# Reading a minibinder's interface with HmoA

The starting design is a 76-residue minibinder, two helices joined by a loop, that lays its second helix against the archaeal heme-degrading monooxygenase HmoA.

Target sequence: MINVGLYYKVKPGHEKDFESTFGNVVKLLKSGDTGFIDGKLYREVDDPSEYMIYTEWKDLESFEKFIKMKEYHETVDYGKTILETTPRHKIFGSSA

Starting design: SEEEEELERELRELEREYRENMRELRRLYREYGVSPDSGPLPAEAMQKIFSAIFWLMMLAGMIMNVRRRLREVRRQ

All structures and binding effects here come from computation, not from experiment.

On helix 2, binder Met46, Phe50, Phe54 and Met58 meet largely hydrophobic parts of the target's strands and helices. The loop hydrogen-bonds to target Glu64 and Lys68, while helix 1 makes scattered polar contacts.

Each round mutates the template, the best design so far, and only improvements carry forward. Mutations always belong to the binder, and target residues are labelled as such.

## Round 1

The mutations are p.Glu17Met, p.Met46Gly and p.Gly61Ala. Predicted verdict: neutral.

Met46 rests against target Leu60, Phe63, Glu64 and Ile67. Glycine, lacking a side chain, gives up most of that contact, and the binder repositions. Ala61 only grazes the target and Met17 stays clear. Methionine appears dispensable at position 46.

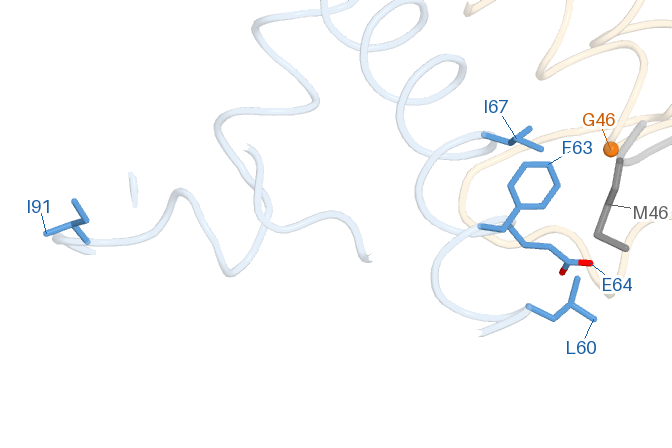
The p.Met46Gly site, old residue gray and new orange, with target Leu60, Phe63, Glu64 and Ile67 in blue. Each close-up shows one of several predicted models, with close polar atoms joined by dashes; some don't hold up in repeat predictions, and the text doesn't count them.

## Round 2

Variant p.Glu15Ser, p.Leu41Pro, p.Ala60Ser is predicted to be affinity-preserving.

Proline, which has no amide hydrogen, loses Leu41's backbone hydrogen bond to target Glu64, and binder Val34 leaves target Lys68 as the binder moves. Both serines make only glancing contact. The loop seems to tolerate some rearrangement.

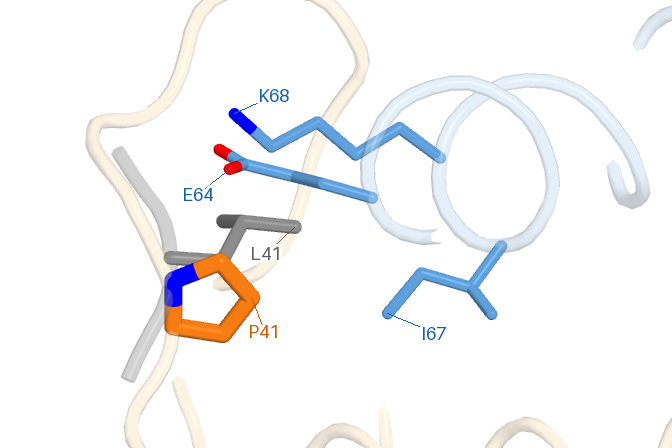
The p.Leu41Pro site with target Glu64, Ile67 and Lys68.

## Round 3

The p.Tyr18Glu, p.Tyr29His variant shows essentially unchanged predicted binding.

His29 drops the tyrosine's hydrogen bond to the backbone of target Ile67. In the altered pose, binder Glu18 hydrogen-bonds to target Tyr72 and binder Met22 leans on the same ring, so gains may offset the loss.

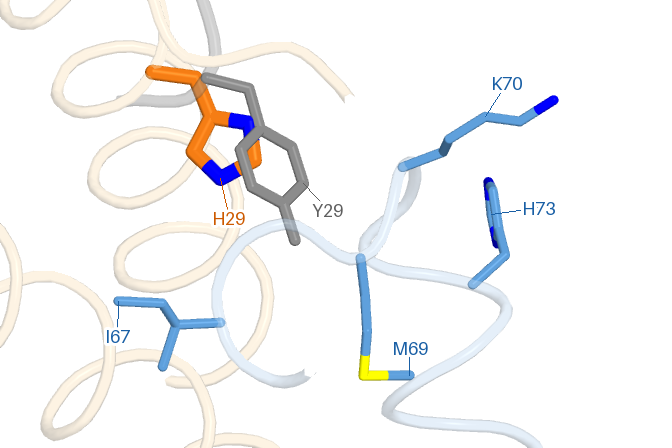
The p.Tyr29His site with target Ile67, Met69, Lys70 and His73.

## Round 4

The mutations are p.Arg12Tyr, p.Glu17Thr, p.Phe50Asn and p.Leu59Ile. Predicted verdict: a large loss.

The variant cannot be placed reliably on the target. Of the replaced residues, only Phe50 has steady contacts, filling a pocket of target Val4, Leu6, Thr55, Trp57, Phe63, Phe66 and Ile67. Small, polar asparagine suits this greasy lining poorly and is the likeliest cause.

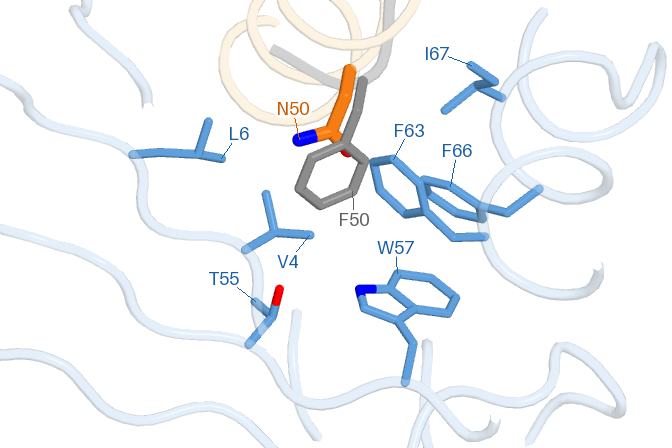
The p.Phe50Asn site with target Val4, Leu6, Trp57 and Phe63.

## Round 5

Variant p.Gly39Glu, p.Met46Trp, p.Ile53Leu, p.Gly61Gln is modelled as strongly affinity-lowering.

Glu39 loses glycine's backbone hydrogen bond to target Lys68, Trp46 misses target Leu60, and Leu53 misses target Phe66. Binder Leu41 and Phe50 also shed contacts, although helix 2 gains some at target Tyr78 and Ile82. Added bulk may lever the binder out of place, but no single mutation can be blamed.

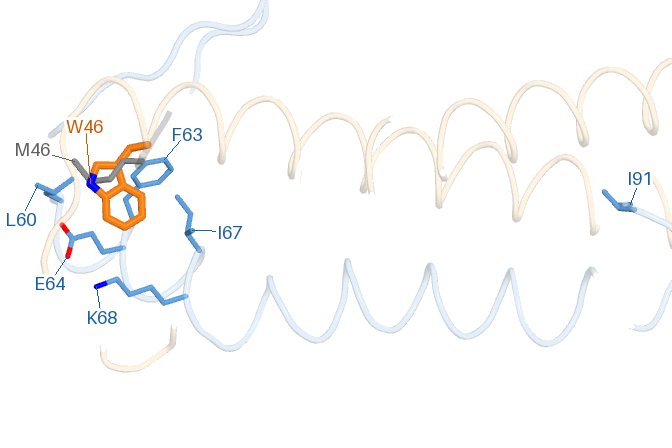
The p.Met46Trp site with target Leu60, Phe63, Glu64 and Ile67.

## Round 6

The p.Arg19Ile, p.Met58Phe, p.Met62Leu, p.Ile63Thr variant shows poorer predicted binding.

Met58 nestles among target Phe18, Thr21, Phe22 and Val25, whereas Phe58 no longer reaches target Phe22 or Val25. Binder Leu62 slides from target Thr21 to Asp17, and the other new residues engage little or not at all. A rigid ring may follow this surface less well than flexible methionine.

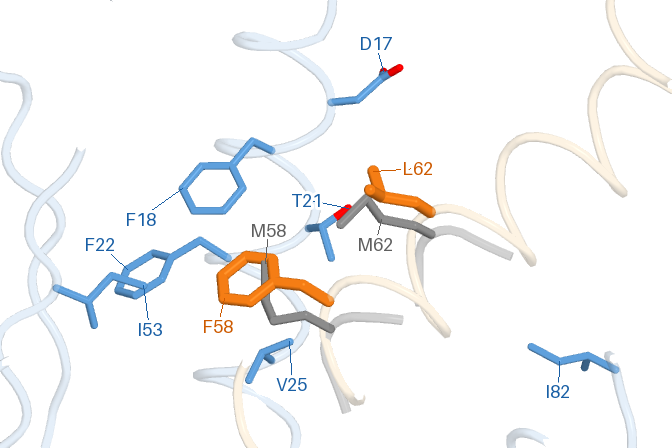
The p.Met58Phe and p.Met62Leu sites with target Asp17, Phe18, Thr21, Phe22 and Val25.

## Round 7

The mutations are p.Tyr29Glu, p.Ser51His and p.Met64Gln. Predicted verdict: a gain, making this the template.

Ser51 merely brushes target Leu6 and Tyr8. With the binder resettled, His51 lies against both, hydrogen-bonds to the backbone of target Tyr7, and bonds through its own backbone to target Tyr8. Glu29 forfeits the bond to target Ile67, and Gln64 has no steady partner. Histidine's polar ring plausibly suits this strand, though its contribution is not isolated.

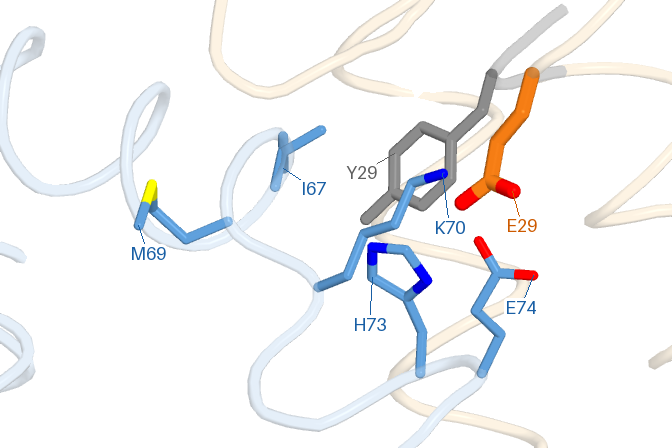
The p.Tyr29Glu site with target Ile67, Met69, Lys70 and His73.

## Round 8

Variant p.Leu25Ala, p.Glu29Ala, p.Phe54Asn, p.Ala60Gln is computed to be sharply affinity-lowering.

No dependable bound arrangement emerges. In the template, Phe54 sits among target Leu6, Tyr8, Phe22, Val25, Leu29 and Ile53, while the other mutated positions hardly engage. Removing its ring from that hydrophobic pocket probably does most of the damage.

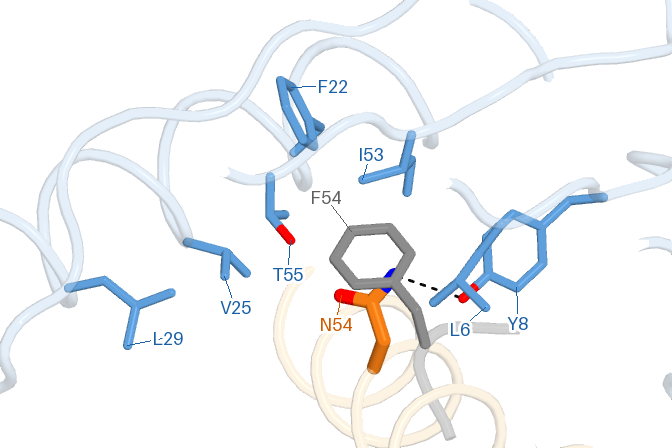
The p.Phe54Asn site with target Leu6, Tyr8, Phe22, Val25 and Leu29.

## Round 9

The p.Glu15Gln, p.Gln47Arg, p.Phe50Leu, p.Asn65Tyr variant shows much poorer predicted binding.

Leu50 stays in the pocket but no longer reaches target Thr55, Phe66 or Ile67, suggesting that size matters as well as hydrophobicity. However, binder positions 15, 47 and 65 also lose hydrogen bonds to target Thr86, Gly5 and Thr21, respectively, so the cost may be shared.

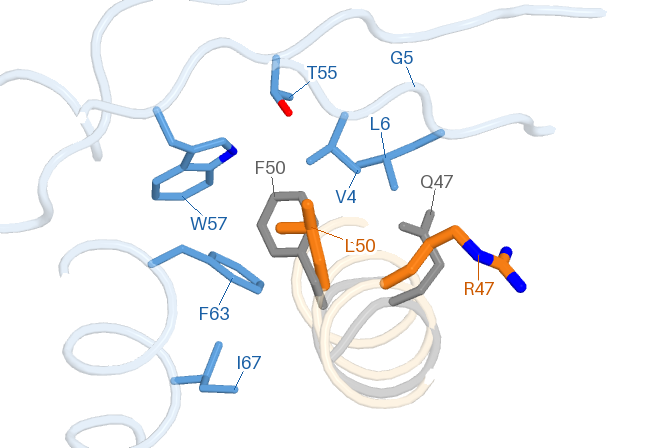
The p.Phe50Leu and p.Gln47Arg sites with target Val4, Gly5, Leu6, Trp57 and Phe63.

## Round 10

The mutations are p.Val34Thr and p.Met58Pro. Predicted verdict: a large loss.

The modelled complex is too uncertain to read. In the template, Val34 contacts target Lys68, and binder Met58 covers the patch around target Phe22. Proline interrupts helical hydrogen bonding, so it may distort helix 2 besides removing methionine's contacts.

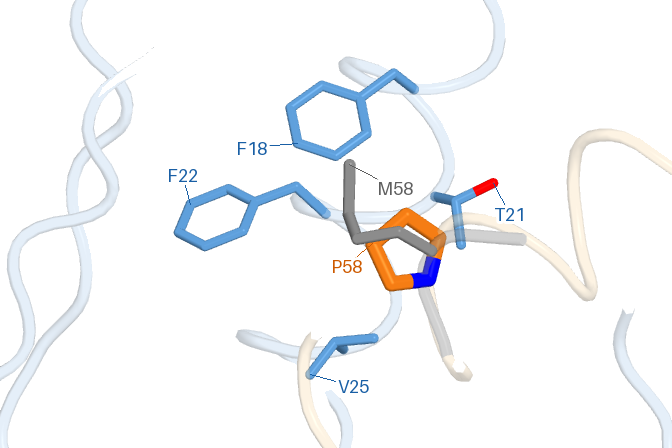
The p.Met58Pro site with target Phe18, Thr21, Phe22 and Val25.

## Round 11

Variant p.Pro40Lys, p.His51Ser, p.Trp55Ala, p.Ala60Ser is expected to preserve affinity.

Ser51 surrenders histidine's hydrogen bonds, and Ala55 keeps target Tyr8 but loses target Phe18. Binder Ser60 settles against target Tyr78, while Lys40 stays peripheral. The contacts do not explain this tolerance, which cautions against crediting round 7 to His51 alone.

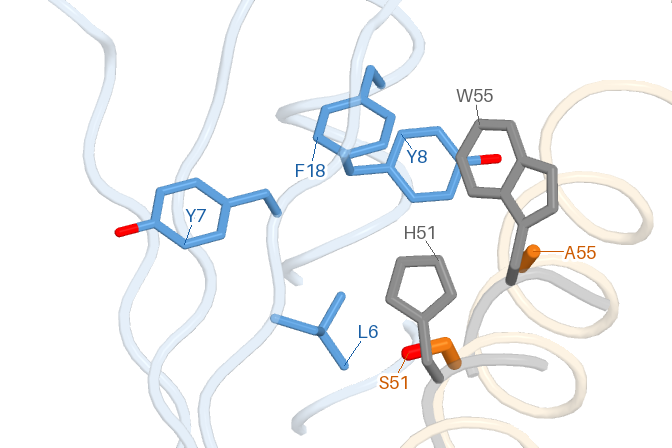
The p.His51Ser and p.Trp55Ala sites with target Leu6, Tyr7, Tyr8 and Phe18.

## Round 12

The p.Glu13Asp, p.Glu15Ala, p.Glu29Val variant shows about the same computed binding.

The shorter Asp13 loses a salt bridge to target Lys11, Ala15 loses a hydrogen bond to target Thr86, and Val29 gains contact with target His73. These polar links may be worth little because water competes for them.

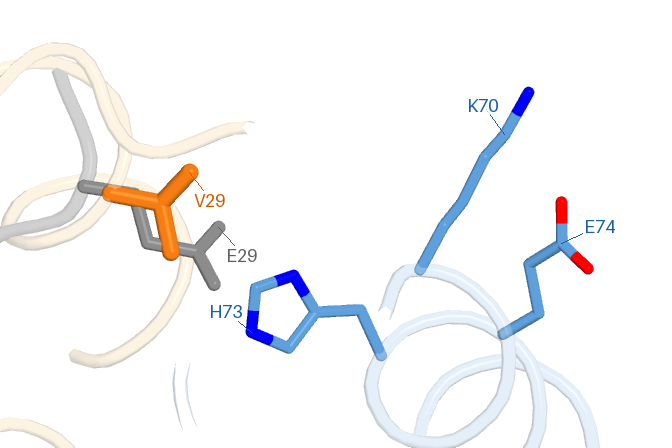
The p.Glu29Val site with target Lys70, His73 and Glu74.

## Round 13

The mutations are p.Phe50Tyr and p.Arg67Gln. Predicted verdict: a gain, and both enter the template.

Tyr50 keeps phenylalanine's contacts and adds hydrogen bonds to target Thr55 and Trp57. Gln67 gives up arginine's bonds to target Ile82 and Thr85. The likelier source of the gain is tyrosine, whose hydroxyl can satisfy polar groups in a mostly hydrophobic pocket, but neither mutation is tried alone.

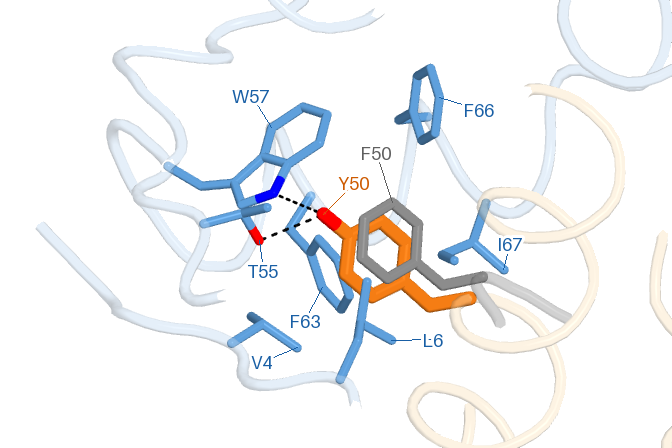
The p.Phe50Tyr site with target Thr55, Trp57, Phe63 and Phe66.

## Round 14

Variant p.Pro40Tyr, p.Tyr50Lys, p.Met57Leu is predicted to lower affinity greatly.

Lys50 retains contact only with target Trp57 and Phe63, and tyrosine's hydrogen bonds vanish. Tyr40 stays marginal, while Leu57 adds target Leu28 and Tyr78 as the binder moves. Placing a charge in an underfilled pocket probably outweighs those additions.

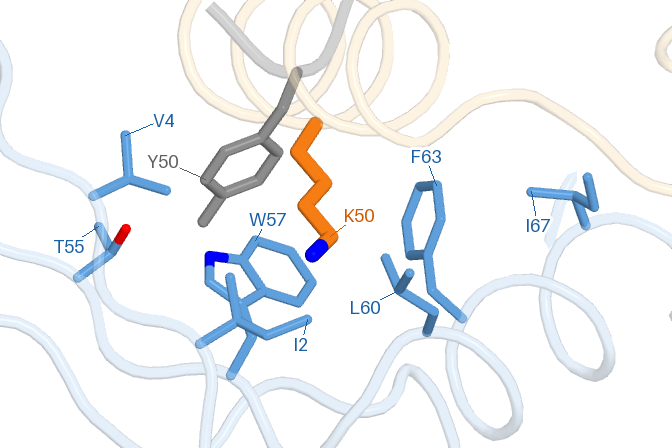
The p.Tyr50Lys site with target Val4, Thr55, Trp57 and Phe63.

## Round 15

The p.Gly39Val, p.Ile53Leu, p.Leu56Ala variant shows little change in modelled binding.

Val39 keeps the backbone bond to target Lys68. Leu53 trades target Phe66 for His73 and Val76, the latter also meeting binder Ala56, and binder Arg26 gains a salt bridge to target Asp77. This tolerance suggests that leucine alone does not explain round 5.

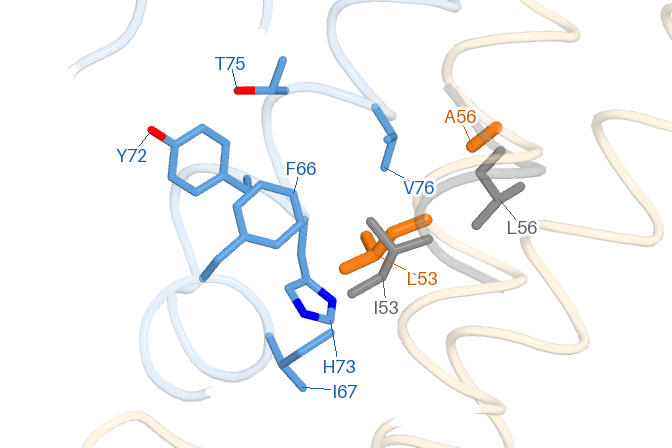
The p.Ile53Leu and p.Leu56Ala sites with target Phe66, Ile67, His73 and Val76.

## Round 16

The mutations are p.Gly39Ala, p.Phe54Glu, p.Gln64Ile and p.Arg69Ala. Predicted verdict: a large loss.

The binder finds no convincing placement. Glu54 would bring a charge into the hydrophobic pocket around target Phe22, the probable main cost given round 8. Alanine also cannot keep Arg69's salt bridge to target Asp17.

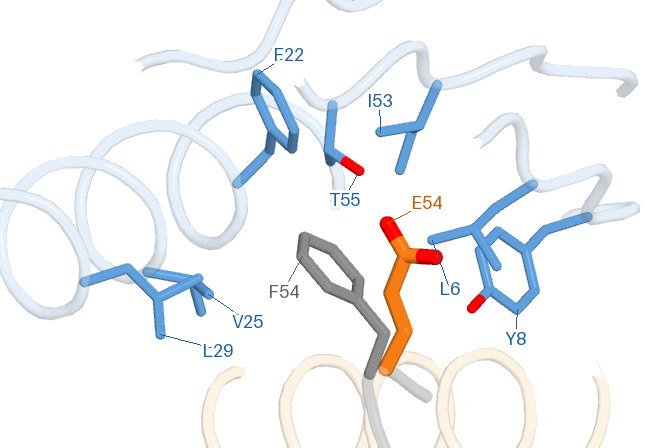
The p.Phe54Glu site, overlaid on the template's pose, with target Leu6, Phe22, Val25 and Ile53.

## Round 17

Variant p.Glu17Asp, p.Met46Leu, p.Gln47His, p.Trp55Gly is predicted to be affinity-enhancing and becomes the template.

Binder Asp17 forms a new salt bridge to target Lys11, replacing the one from binder Glu13. Leu46 exchanges target Leu60 and Phe63 for Ile67, and His47 preserves the bond to the backbone of target Gly5. Gly55 loses tryptophan's packing but keeps its backbone bond to target Tyr8.

As the binder resettles, its Leu14 and Met62 reach target His14, and its Asn65 bonds to target Asp17, which binder Arg69 releases. Shedding tryptophan's bulk may permit this fit, though the mutations cannot be separated.

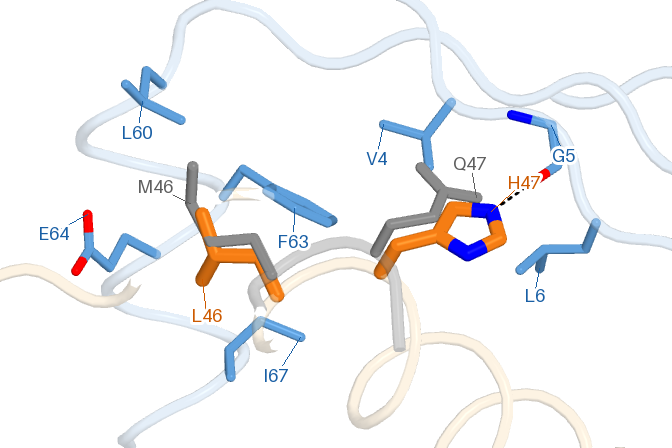
The p.Met46Leu and p.Gln47His sites with target Gly5, Leu60, Phe63, Glu64 and Ile67.

## What HmoA wants from a binder

The round 17 design is the best overall, with far better predicted binding than the start. It carries the mutations of rounds 7, 13 and 17.

Final design: SEEEEELERELRELERDYRENMRELRRLEREYGVSPDSGPLPAEALHKIYHAIFGLMMLAGMIQNVQRRLREVRRQ

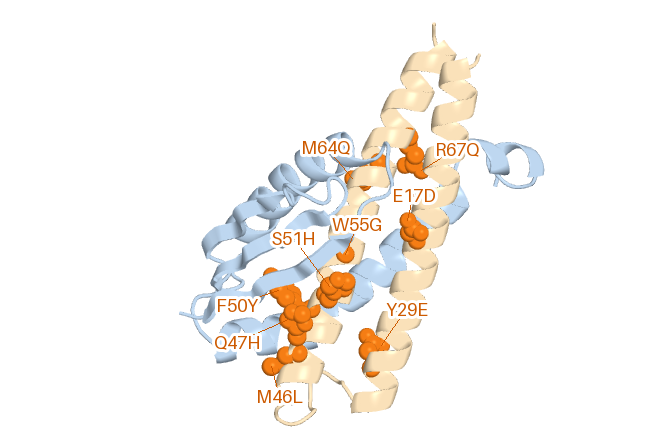
The final complex, target pale blue and binder pale orange, with side chains that differ from the start as orange spheres.

The predictions favor an unbroken helix 2 anchored at binder positions 50, 54 and 58, although grouped mutations make each assignment an inference. Position 50 prefers an aromatic ring, apparently best as tyrosine bonding to target Thr55 and Trp57. Position 54 suits a large hydrophobe such as phenylalanine, and position 58 a flexible one such as methionine.

Around this core, the favored design hydrogen-bonds to the target's strand through binder His47 and His51, and to a target helix through binder Asn65. Helix 1 and the loop accept more variety, and positions 46 and 55 need not be large. The predictions argue against small polar or charged residues at 50 and 54, proline or a rigid ring at 58, and adding bulk at several interface positions at once.